# Designing a nanobody against Gar1

Our target was Gar1, a protein of the H/ACA RNA-protein complex, from Thermoprotei.

Target sequence: MRRLGKVIRAKGRKIIVKATFAPRINQIVYGYDLNPIGRIADVFGPVNSPYVSVLLNVNVNGTKYLGRYLFIKPGFRHRR

Starting nanobody, numbered sequentially along the chain: QVQLVESGGGLVQPGGRLRLSCAASGFTSSILAMQWYRQSPGTERELVAAIFIADGFTDYGDSVKGRFTISRDNAKTTVYLEMNSLKPEDTATYYCSAGLTGRTYWGRGTQVTVSS

In silico complex, binder last:
Amino acid sequence: MRRLGKVIRAKGRKIIVKATFAPRINQIVYGYDLNPIGRIADVFGPVNSPYVSVLLNVNVNGTKYLGRYLFIKPGFRHRR
Amino acid sequence: QVQLVESGGGLVQPGGRLRLSCAASGFTSSILAMQWYRQSPGTERELVAAIFIADGFTDYGDSVKGRFTISRDNAKTTVYLEMNSLKPEDTATYYCSAGLTGRTYWGRGTQVTVSS
Repeated sequence: MRRLGKVIRAKGRKIIVKATFAPRINQIVYGYDLNPIGRIADVFGPVNSPYVSVLLNVNVNGTKYLGRYLFIKPGFRHRR
Repeated sequence: QVQLVESGGGLVQPGGRLRLSCAASGFTSSILAMQWYRQSPGTERELVAAIFIADGFTDYGDSVKGRFTISRDNAKTTVYLEMNSLKPEDTATYYCSAGLTGRTYWGRGTQVTVSS
């Protein structure tokens, strides 16, 4: 798993991550518990320090992840 | 046409204050967040402050926390950066940014120079 960044905000079905690299739209995001929690919805800012929004899966409580790191699988990008 | 125009930069003494403005125009889609970034020659662009438009949530770079404040006009697409207790290391070009879904727009920048 590659560390995406730390959750800085949770509201509704979206959470905001302060990331260290720009992930691809629709990549699956995993919580600190390594469960899939949602998908990348928005990426903006500089490529080496973007804000990233994650659209949460149904029934995922985003506030559980506040202040925690989120993860993505490496290697997903090489399928393109 | 989409446009971000920064203003309010200038030369100021250490310990001084400035207020930067960024006027956004030409956007037909909802802006998710507006931000200030800065860059000195030979360095990477650094987050200064961000404000999320829907709820007013703010975030700051570590080096400016407690000294700078981002705000917006509730009725308009203008954001401000109040800069207090300015230091020589705050010298940089300050860029306004607007984040939309999958897209980032940048202004041309305004120069801030902190020197005696």

Every structure and outcome here came from a computer prediction, not from a measurement.

## Step 1. Phenylalanine 52 to arginine

Engineered into the starting nanobody, our first working design, the phenylalanine 52 to arginine mutation loosened predicted binding. Phe52, in CDR2, had rested against the target's Ile16, Phe44 and Tyr51, whereas the variant could not be placed reliably. That hydrophobic patch probably suited an aromatic ring better than a charge, and Phe52 stayed.

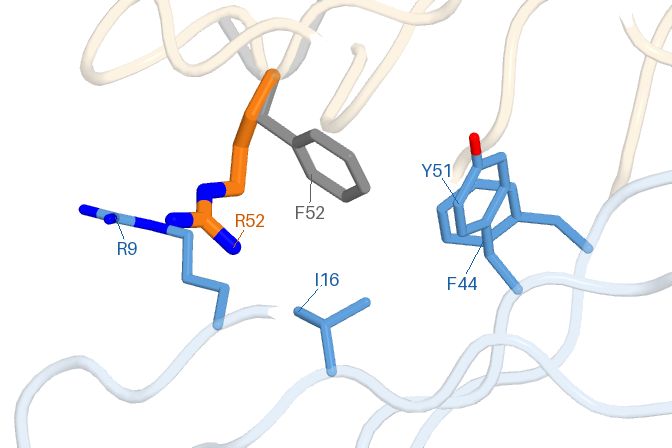
Phenylalanine 52 (gray) to arginine (orange), overlaid on the earlier pose, with target Arg9, Ile16, Phe44 and Tyr51 in blue. Each close-up shows one of several predicted models, with close polar atoms joined by dashes; some don't hold up in repeat predictions, and the text doesn't count them.

## Step 2. Aspartate 55 to serine

Aspartate 55 to serine was evaluated for its effect on binding, and the computed call was unfavorable. Asp55, also in CDR2, had formed a salt bridge with the target's Arg9. Serine left the binding arrangement uncertain, plausibly because a neutral hydroxyl could not replace that charge pair.

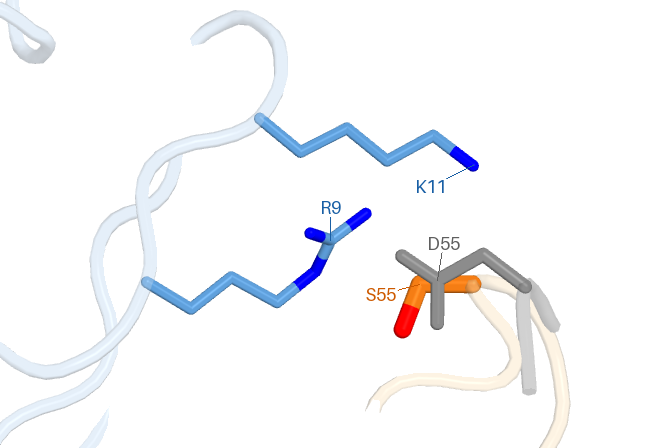
Aspartate 55 to serine, overlaid on the earlier pose, with target Arg9 and Lys11.

## Step 3. Aspartate 55 to tyrosine

Relative to the working design, aspartate 55 to tyrosine weakened the predicted association. Again the target's Arg9 lost its acidic partner, and no dependable complex emerged. With a small and a large neutral residue both faring worse, charge seemed to be what mattered, and Asp55 remained.

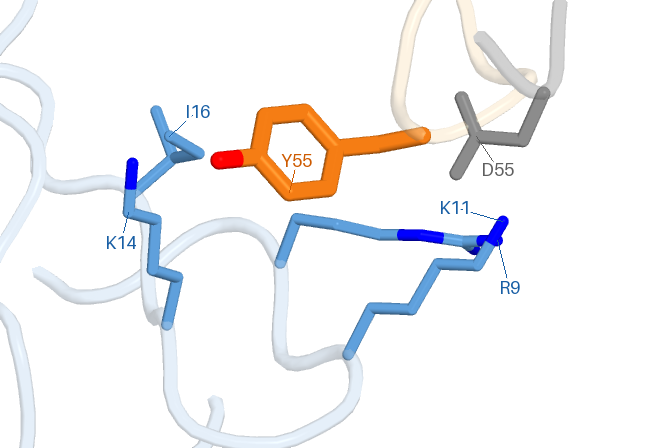
Aspartate 55 to tyrosine, with target Arg9, Lys11, Lys14 and Ile16.

## Step 4. Threonine 104 to methionine

The next change was threonine 104 to methionine, and the modelled hold on Gar1 was looser. Thr104, in CDR3, had hydrogen-bonded to the backbone of the target's Gly45. The variant's contacts were unclear, but methionine had no hydroxyl to offer, which may explain the loss.

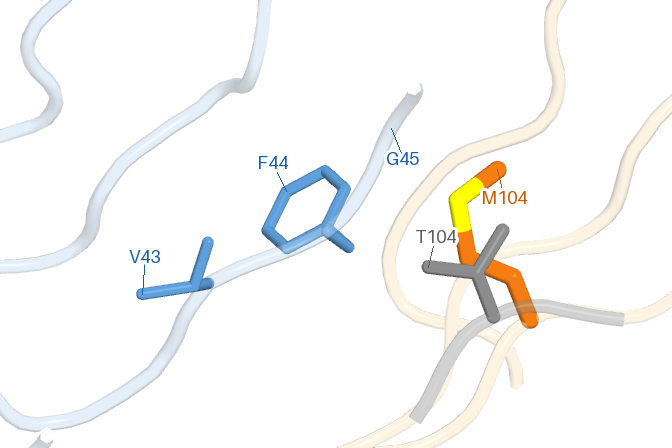
Threonine 104 to methionine, with target Val43, Phe44 and Gly45.

## Step 5. Threonine 104 to proline

As a result of changing threonine 104 to proline, predicted affinity decreased, and the nanobody's position became doubtful. Proline had neither a hydroxyl nor a backbone NH to donate to the target's Gly45, and its ring may also have constrained the loop. Thr104 was kept.

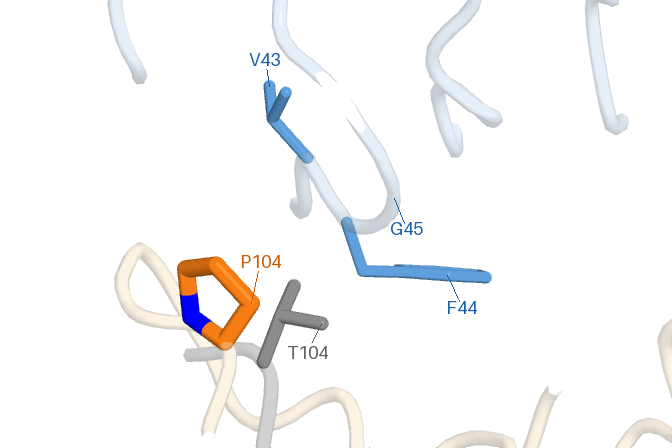
Threonine 104 to proline, with target Val43, Phe44 and Gly45.

## Step 6. Glycine 102 to lysine

According to the prediction, the glycine 102 to lysine variant bound better than the working design. Gly102, in CDR3, had only grazed the target's Asp42 and Val43, while lysine reached its Ile25, presumably using the hydrocarbon part of the side chain.

Elsewhere, the nanobody's Thr101 gained a backbone-to-backbone hydrogen bond with target Val43, and its Gln35 lost contact with target Tyr51. A better-seated CDR3 probably outweighed that loss. Lys102 entered the working design.

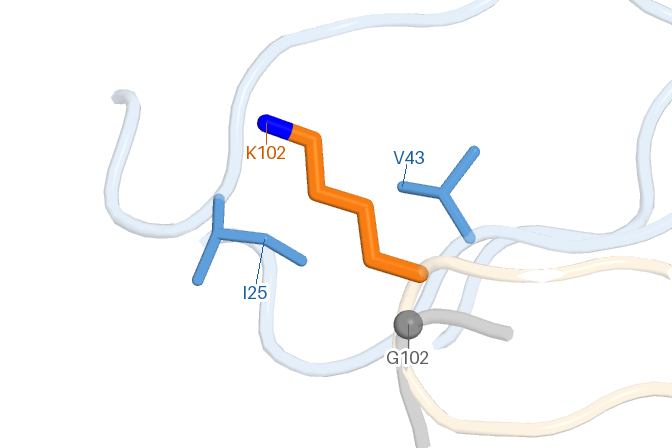
Glycine 102 to lysine, with target Ile25 and Val43.

## Step 7. Leucine 100 to methionine

Built into this working design, the leucine 100 to methionine mutation roughly preserved predicted binding. At this CDR3 position, both residues merely brushed the target's Val43 and Phe44. Exchanging hydrophobic side chains of similar size apparently changed little, and Leu100 stayed.

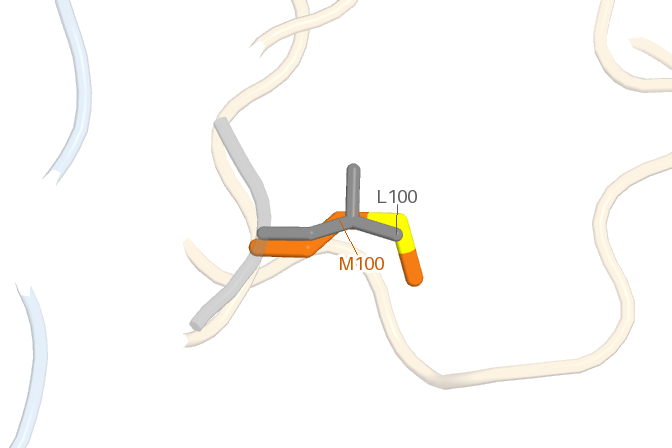
Leucine 100 to methionine, with no target residue near enough to draw.

## Step 8. Aspartate 59 to proline

Aspartate 59 to proline was assessed next, and the predicted effect on binding was strongly unfavorable. Asp59, in CDR2, had made a salt bridge to the target's Lys18 while both touching and hydrogen-bonding to its Tyr51. Proline gave no trustworthy complex, probably because it could supply neither polar interaction, and it may have distorted the backbone too.

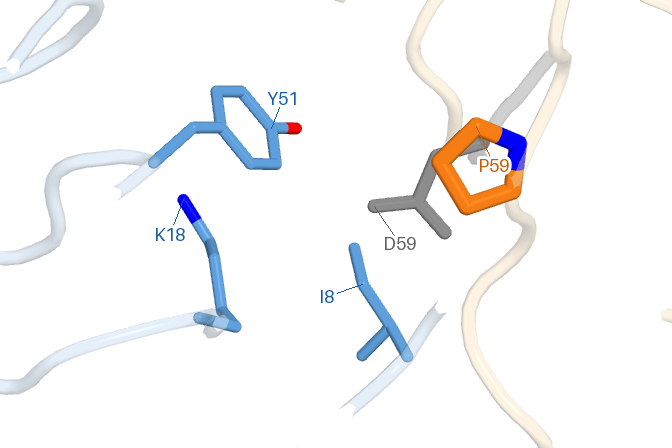
Aspartate 59 to proline, with target Ile8, Lys18 and Tyr51.

## Step 9. Leucine 100 to asparagine

Compared with the working design, leucine 100 to asparagine greatly weakened the modelled association. The variant found no clear seat on Gar1, and leucine's faint contact with target Val43 and Phe44 did not explain so large a drop. Perhaps CDR3 needed a hydrophobic residue here to keep its shape.

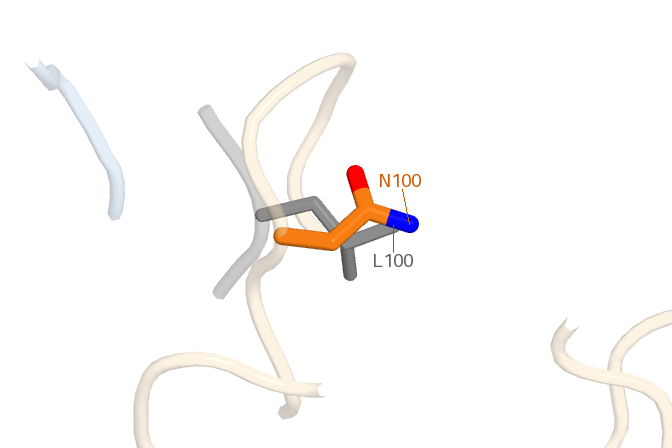
Leucine 100 to asparagine, overlaid on the earlier pose, with no target residue near enough to draw.

## Step 10. Alanine 50 to methionine

Then came alanine 50 to methionine, and the computed hold on the target was far looser. Ala50, in CDR2, had set its methyl group against the target's Tyr51. Methionine left the docking unresolved, which suggested too little room for a long side chain.

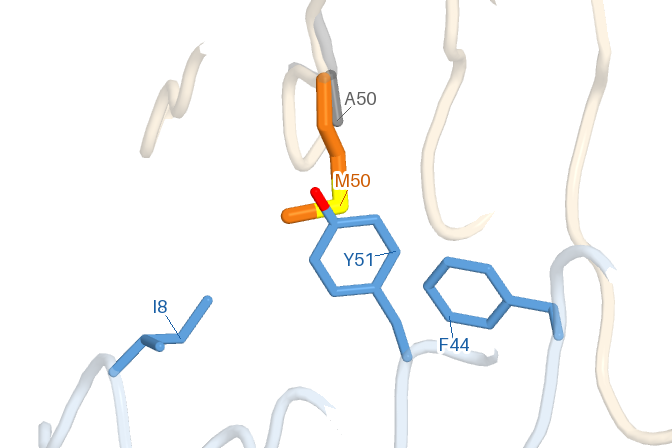
Alanine 50 to methionine, overlaid on the earlier pose, with target Ile8, Phe44 and Tyr51.

## Step 11. Threonine 104 to tryptophan

As a result of mutating threonine 104 to tryptophan, expected affinity fell sharply. Threonine had both nestled against the target's Gly45 and hydrogen-bonded to its backbone, whereas tryptophan yielded no convincing arrangement. Taken with methionine and proline, this pointed to a need for a small hydrogen-bonding side chain.

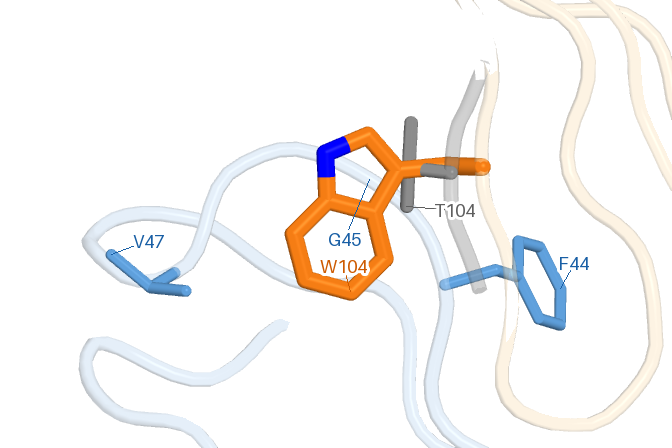
Threonine 104 to tryptophan, with target Phe44, Gly45 and Val47.

## Step 12. Aspartate 59 to tyrosine

In the prediction, the aspartate 59 to tyrosine variant bound far worse than the working design. Aspartate's links to target Lys18 and Tyr51 gave way to an ill-defined interface. Tyrosine could in principle hydrogen-bond, but it probably fitted this spot poorly and offered no negative charge.

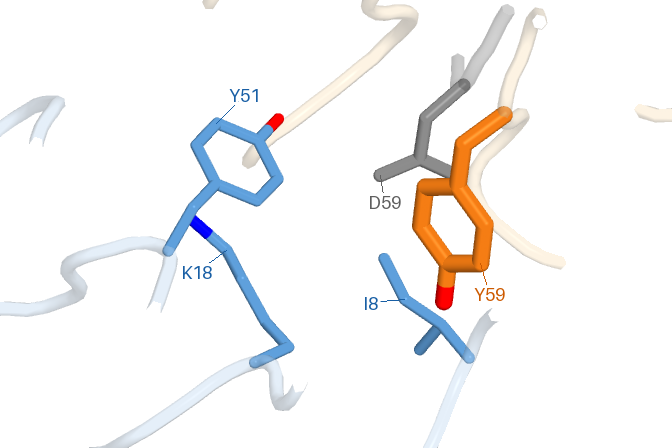
Aspartate 59 to tyrosine, with target Ile8, Lys18 and Tyr51.

## Step 13. Leucine 100 to tryptophan

Introduced into the working design, the leucine 100 to tryptophan mutation loosened predicted binding severely. The complex became uncertain, and leucine's slight touch on target Val43 and Phe44 again offered little explanation. Since methionine had been tolerated and asparagine had not, the position seemed to need moderate size as well as hydrophobicity. Lys102 was still the only mutation carried forward.

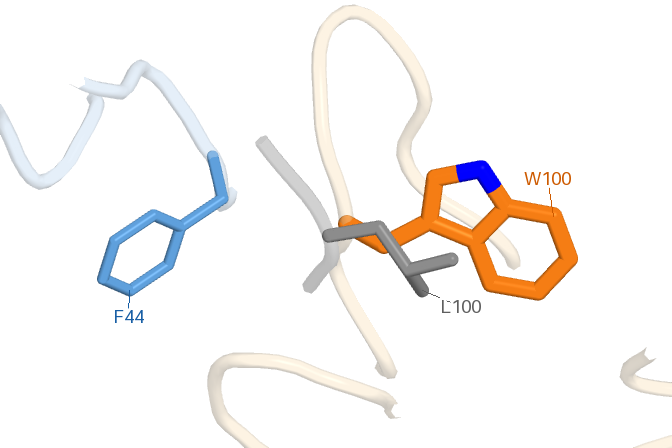
Leucine 100 to tryptophan, with target Phe44.

## Step 14. Leucine 32 to arginine

Leucine 32 to arginine was evaluated for its effect on binding, and the computed call was strongly favorable. Leu32, in CDR1, had lain against the target's Asp42 and Phe44. Arginine kept the Phe44 contact and formed a salt bridge with Asp42, so an acid that had faced a hydrocarbon now had a charged partner. That was the likeliest source of the gain.

The interface also shifted elsewhere. The nanobody's framework Tyr37 gained a hydrogen bond to target Ser49. Its Lys102 gained one to the backbone of target Pro23 and took over from neighboring Thr101 the backbone bond to target Val43. Its Gln35 and Leu47 lost their respective contacts with target Phe44 and Tyr51. Arg32 joined the working design.

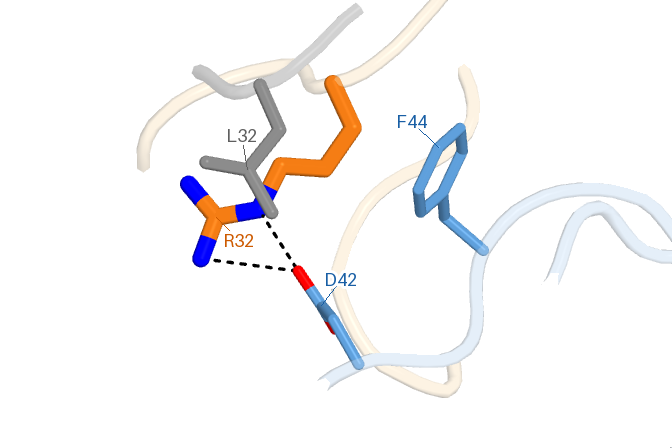
Leucine 32 to arginine, with target Asp42 and Phe44.

## Step 15. Lysine 102 to tyrosine

Relative to the working design, lysine 102 to tyrosine strengthened the predicted association. Like lysine, tyrosine hydrogen-bonded to the target's backbone at Pro23 and Val43 and leaned on Val43. It also lay against target Ile25 and hydrogen-bonded to that residue's backbone. The site therefore seemed to reward reach, packing surface and a polar tip, with no need for positive charge. Tyr102 was carried forward.

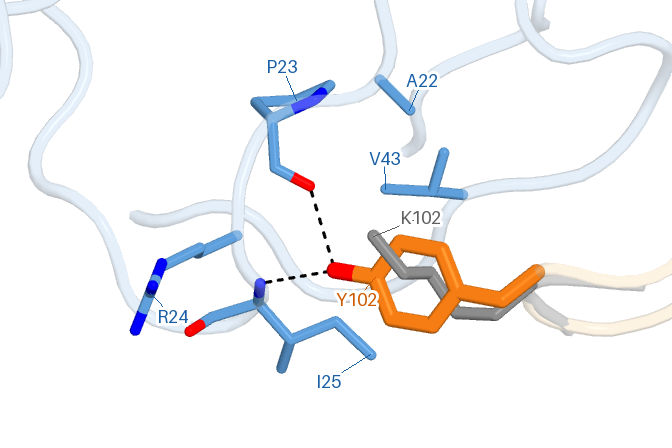
Lysine 102 to tyrosine, with target Ala22, Pro23, Arg24, Ile25 and Val43.

## Step 16. Threonine 101 to serine

The change here was threonine 101 to serine, and the modelled hold was about the same. Serine kept this CDR3 position's hydrogen bond to the target's Asp42 but lost the packing against it. Threonine's methyl group apparently contributed little, though with nothing gained, Thr101 remained.

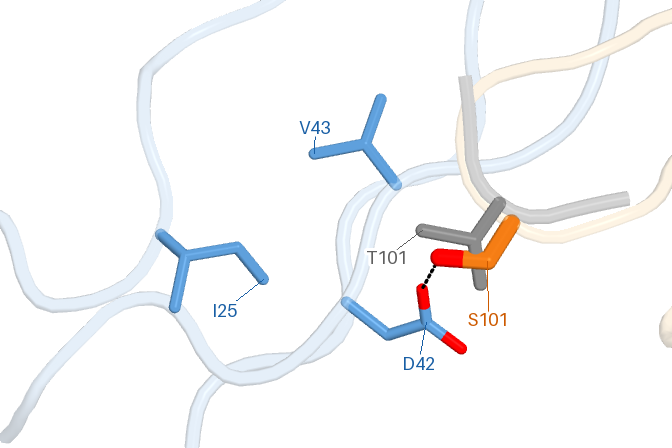
Threonine 101 to serine, with target Ile25, Asp42 and Val43.

## Step 17. Phenylalanine 57 to leucine

As a result of changing phenylalanine 57 to leucine, computed affinity decreased. The CDR2 ring had spanned the target's Ile8 and Arg9, while leucine reached only Arg9. New packing between the nanobody's Arg32 and target Asp42 seemingly did not compensate, and Phe57 stayed.

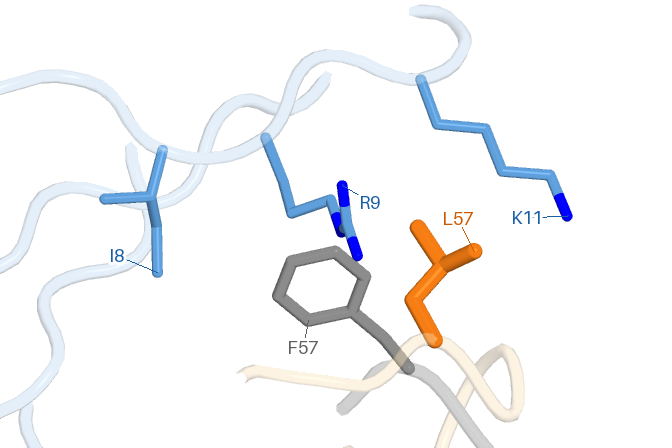
Phenylalanine 57 to leucine, with target Ile8, Arg9 and Lys11.

## Step 18. Aspartate 59 to arginine

According to the prediction, the aspartate 59 to arginine variant bound worse than the working design. Arginine still hydrogen-bonded to the target's Tyr51 and now touched its Ile8, but the salt bridge to Lys18 became a close approach of positive charges, the probable cause of the loss.

The nanobody's Gln35 gained a hydrogen bond to target Tyr51, while its Ala50 lost contact with that ring and its Tyr37 let go of target Pro46 and Ser49. Asp59 was retained.

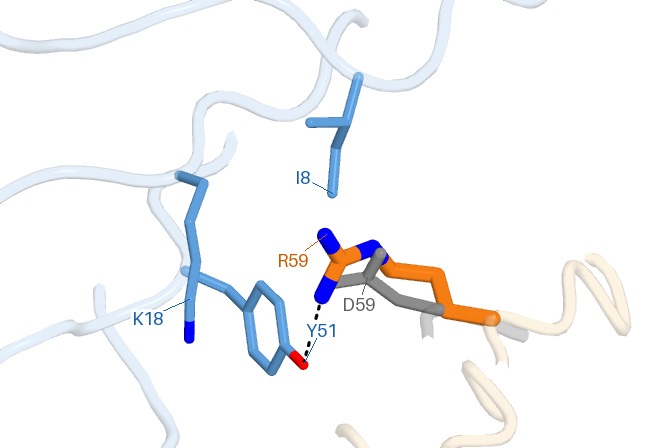
Aspartate 59 to arginine, with target Ile8, Lys18 and Tyr51.

## What Gar1 asked of a binder

The best design overall came from step 15. It differed from the start by leucine 32 to arginine and glycine 102 to tyrosine, and it was predicted to bind far better, with a confidently modelled interface.

Final sequence: QVQLVESGGGLVQPGGRLRLSCAASGFTSSIRAMQWYRQSPGTERELVAAIFIADGFTDYGDSVKGRFTISRDNAKTTVYLEMNSLKPEDTATYYCSAGLTYRTYWGRGTQVTVSS

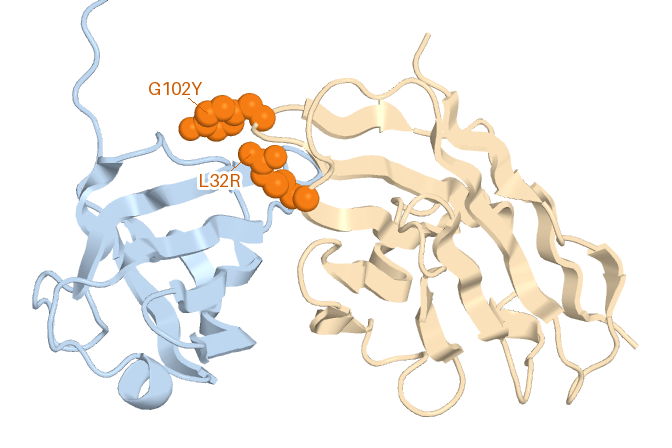
The final complex, with Gar1 in pale blue, the nanobody in pale orange, and its changed side chains, Arg32 and Tyr102, as orange spheres.

So what did the predictions favor? First, they favored matched charges: a basic residue at nanobody position 32 for target Asp42, and acids at 55 and 59 for target Arg9 and Lys18.

Second, they favored well-fitted hydrophobic contact. The nanobody's Phe52 covered target Ile16, Phe44 and Tyr51, with its small Ala33 and Ala50 meeting the same patch. Its Phe57 covered target Ile8 and Arg9, and its framework Tyr37 and Trp106, never varied here, met target Pro46.

Third, they favored hydrogen bonds from CDR3: a small hydroxyl residue at 101 for target Asp42, tyrosine at 102 for the target's backbone at Pro23 and Ile25, and threonine at 104 for target Gly45.

The changes to avoid in the nanobody, on these predictions, were removing the acid at 55 or 59, putting arginine at 52, trading the ring at 57 for leucine, adding bulk at 50, and placing proline or a large side chain at 104. Even position 100, which scarcely met the target, fared badly with either replacement that was not a medium-sized hydrophobic residue.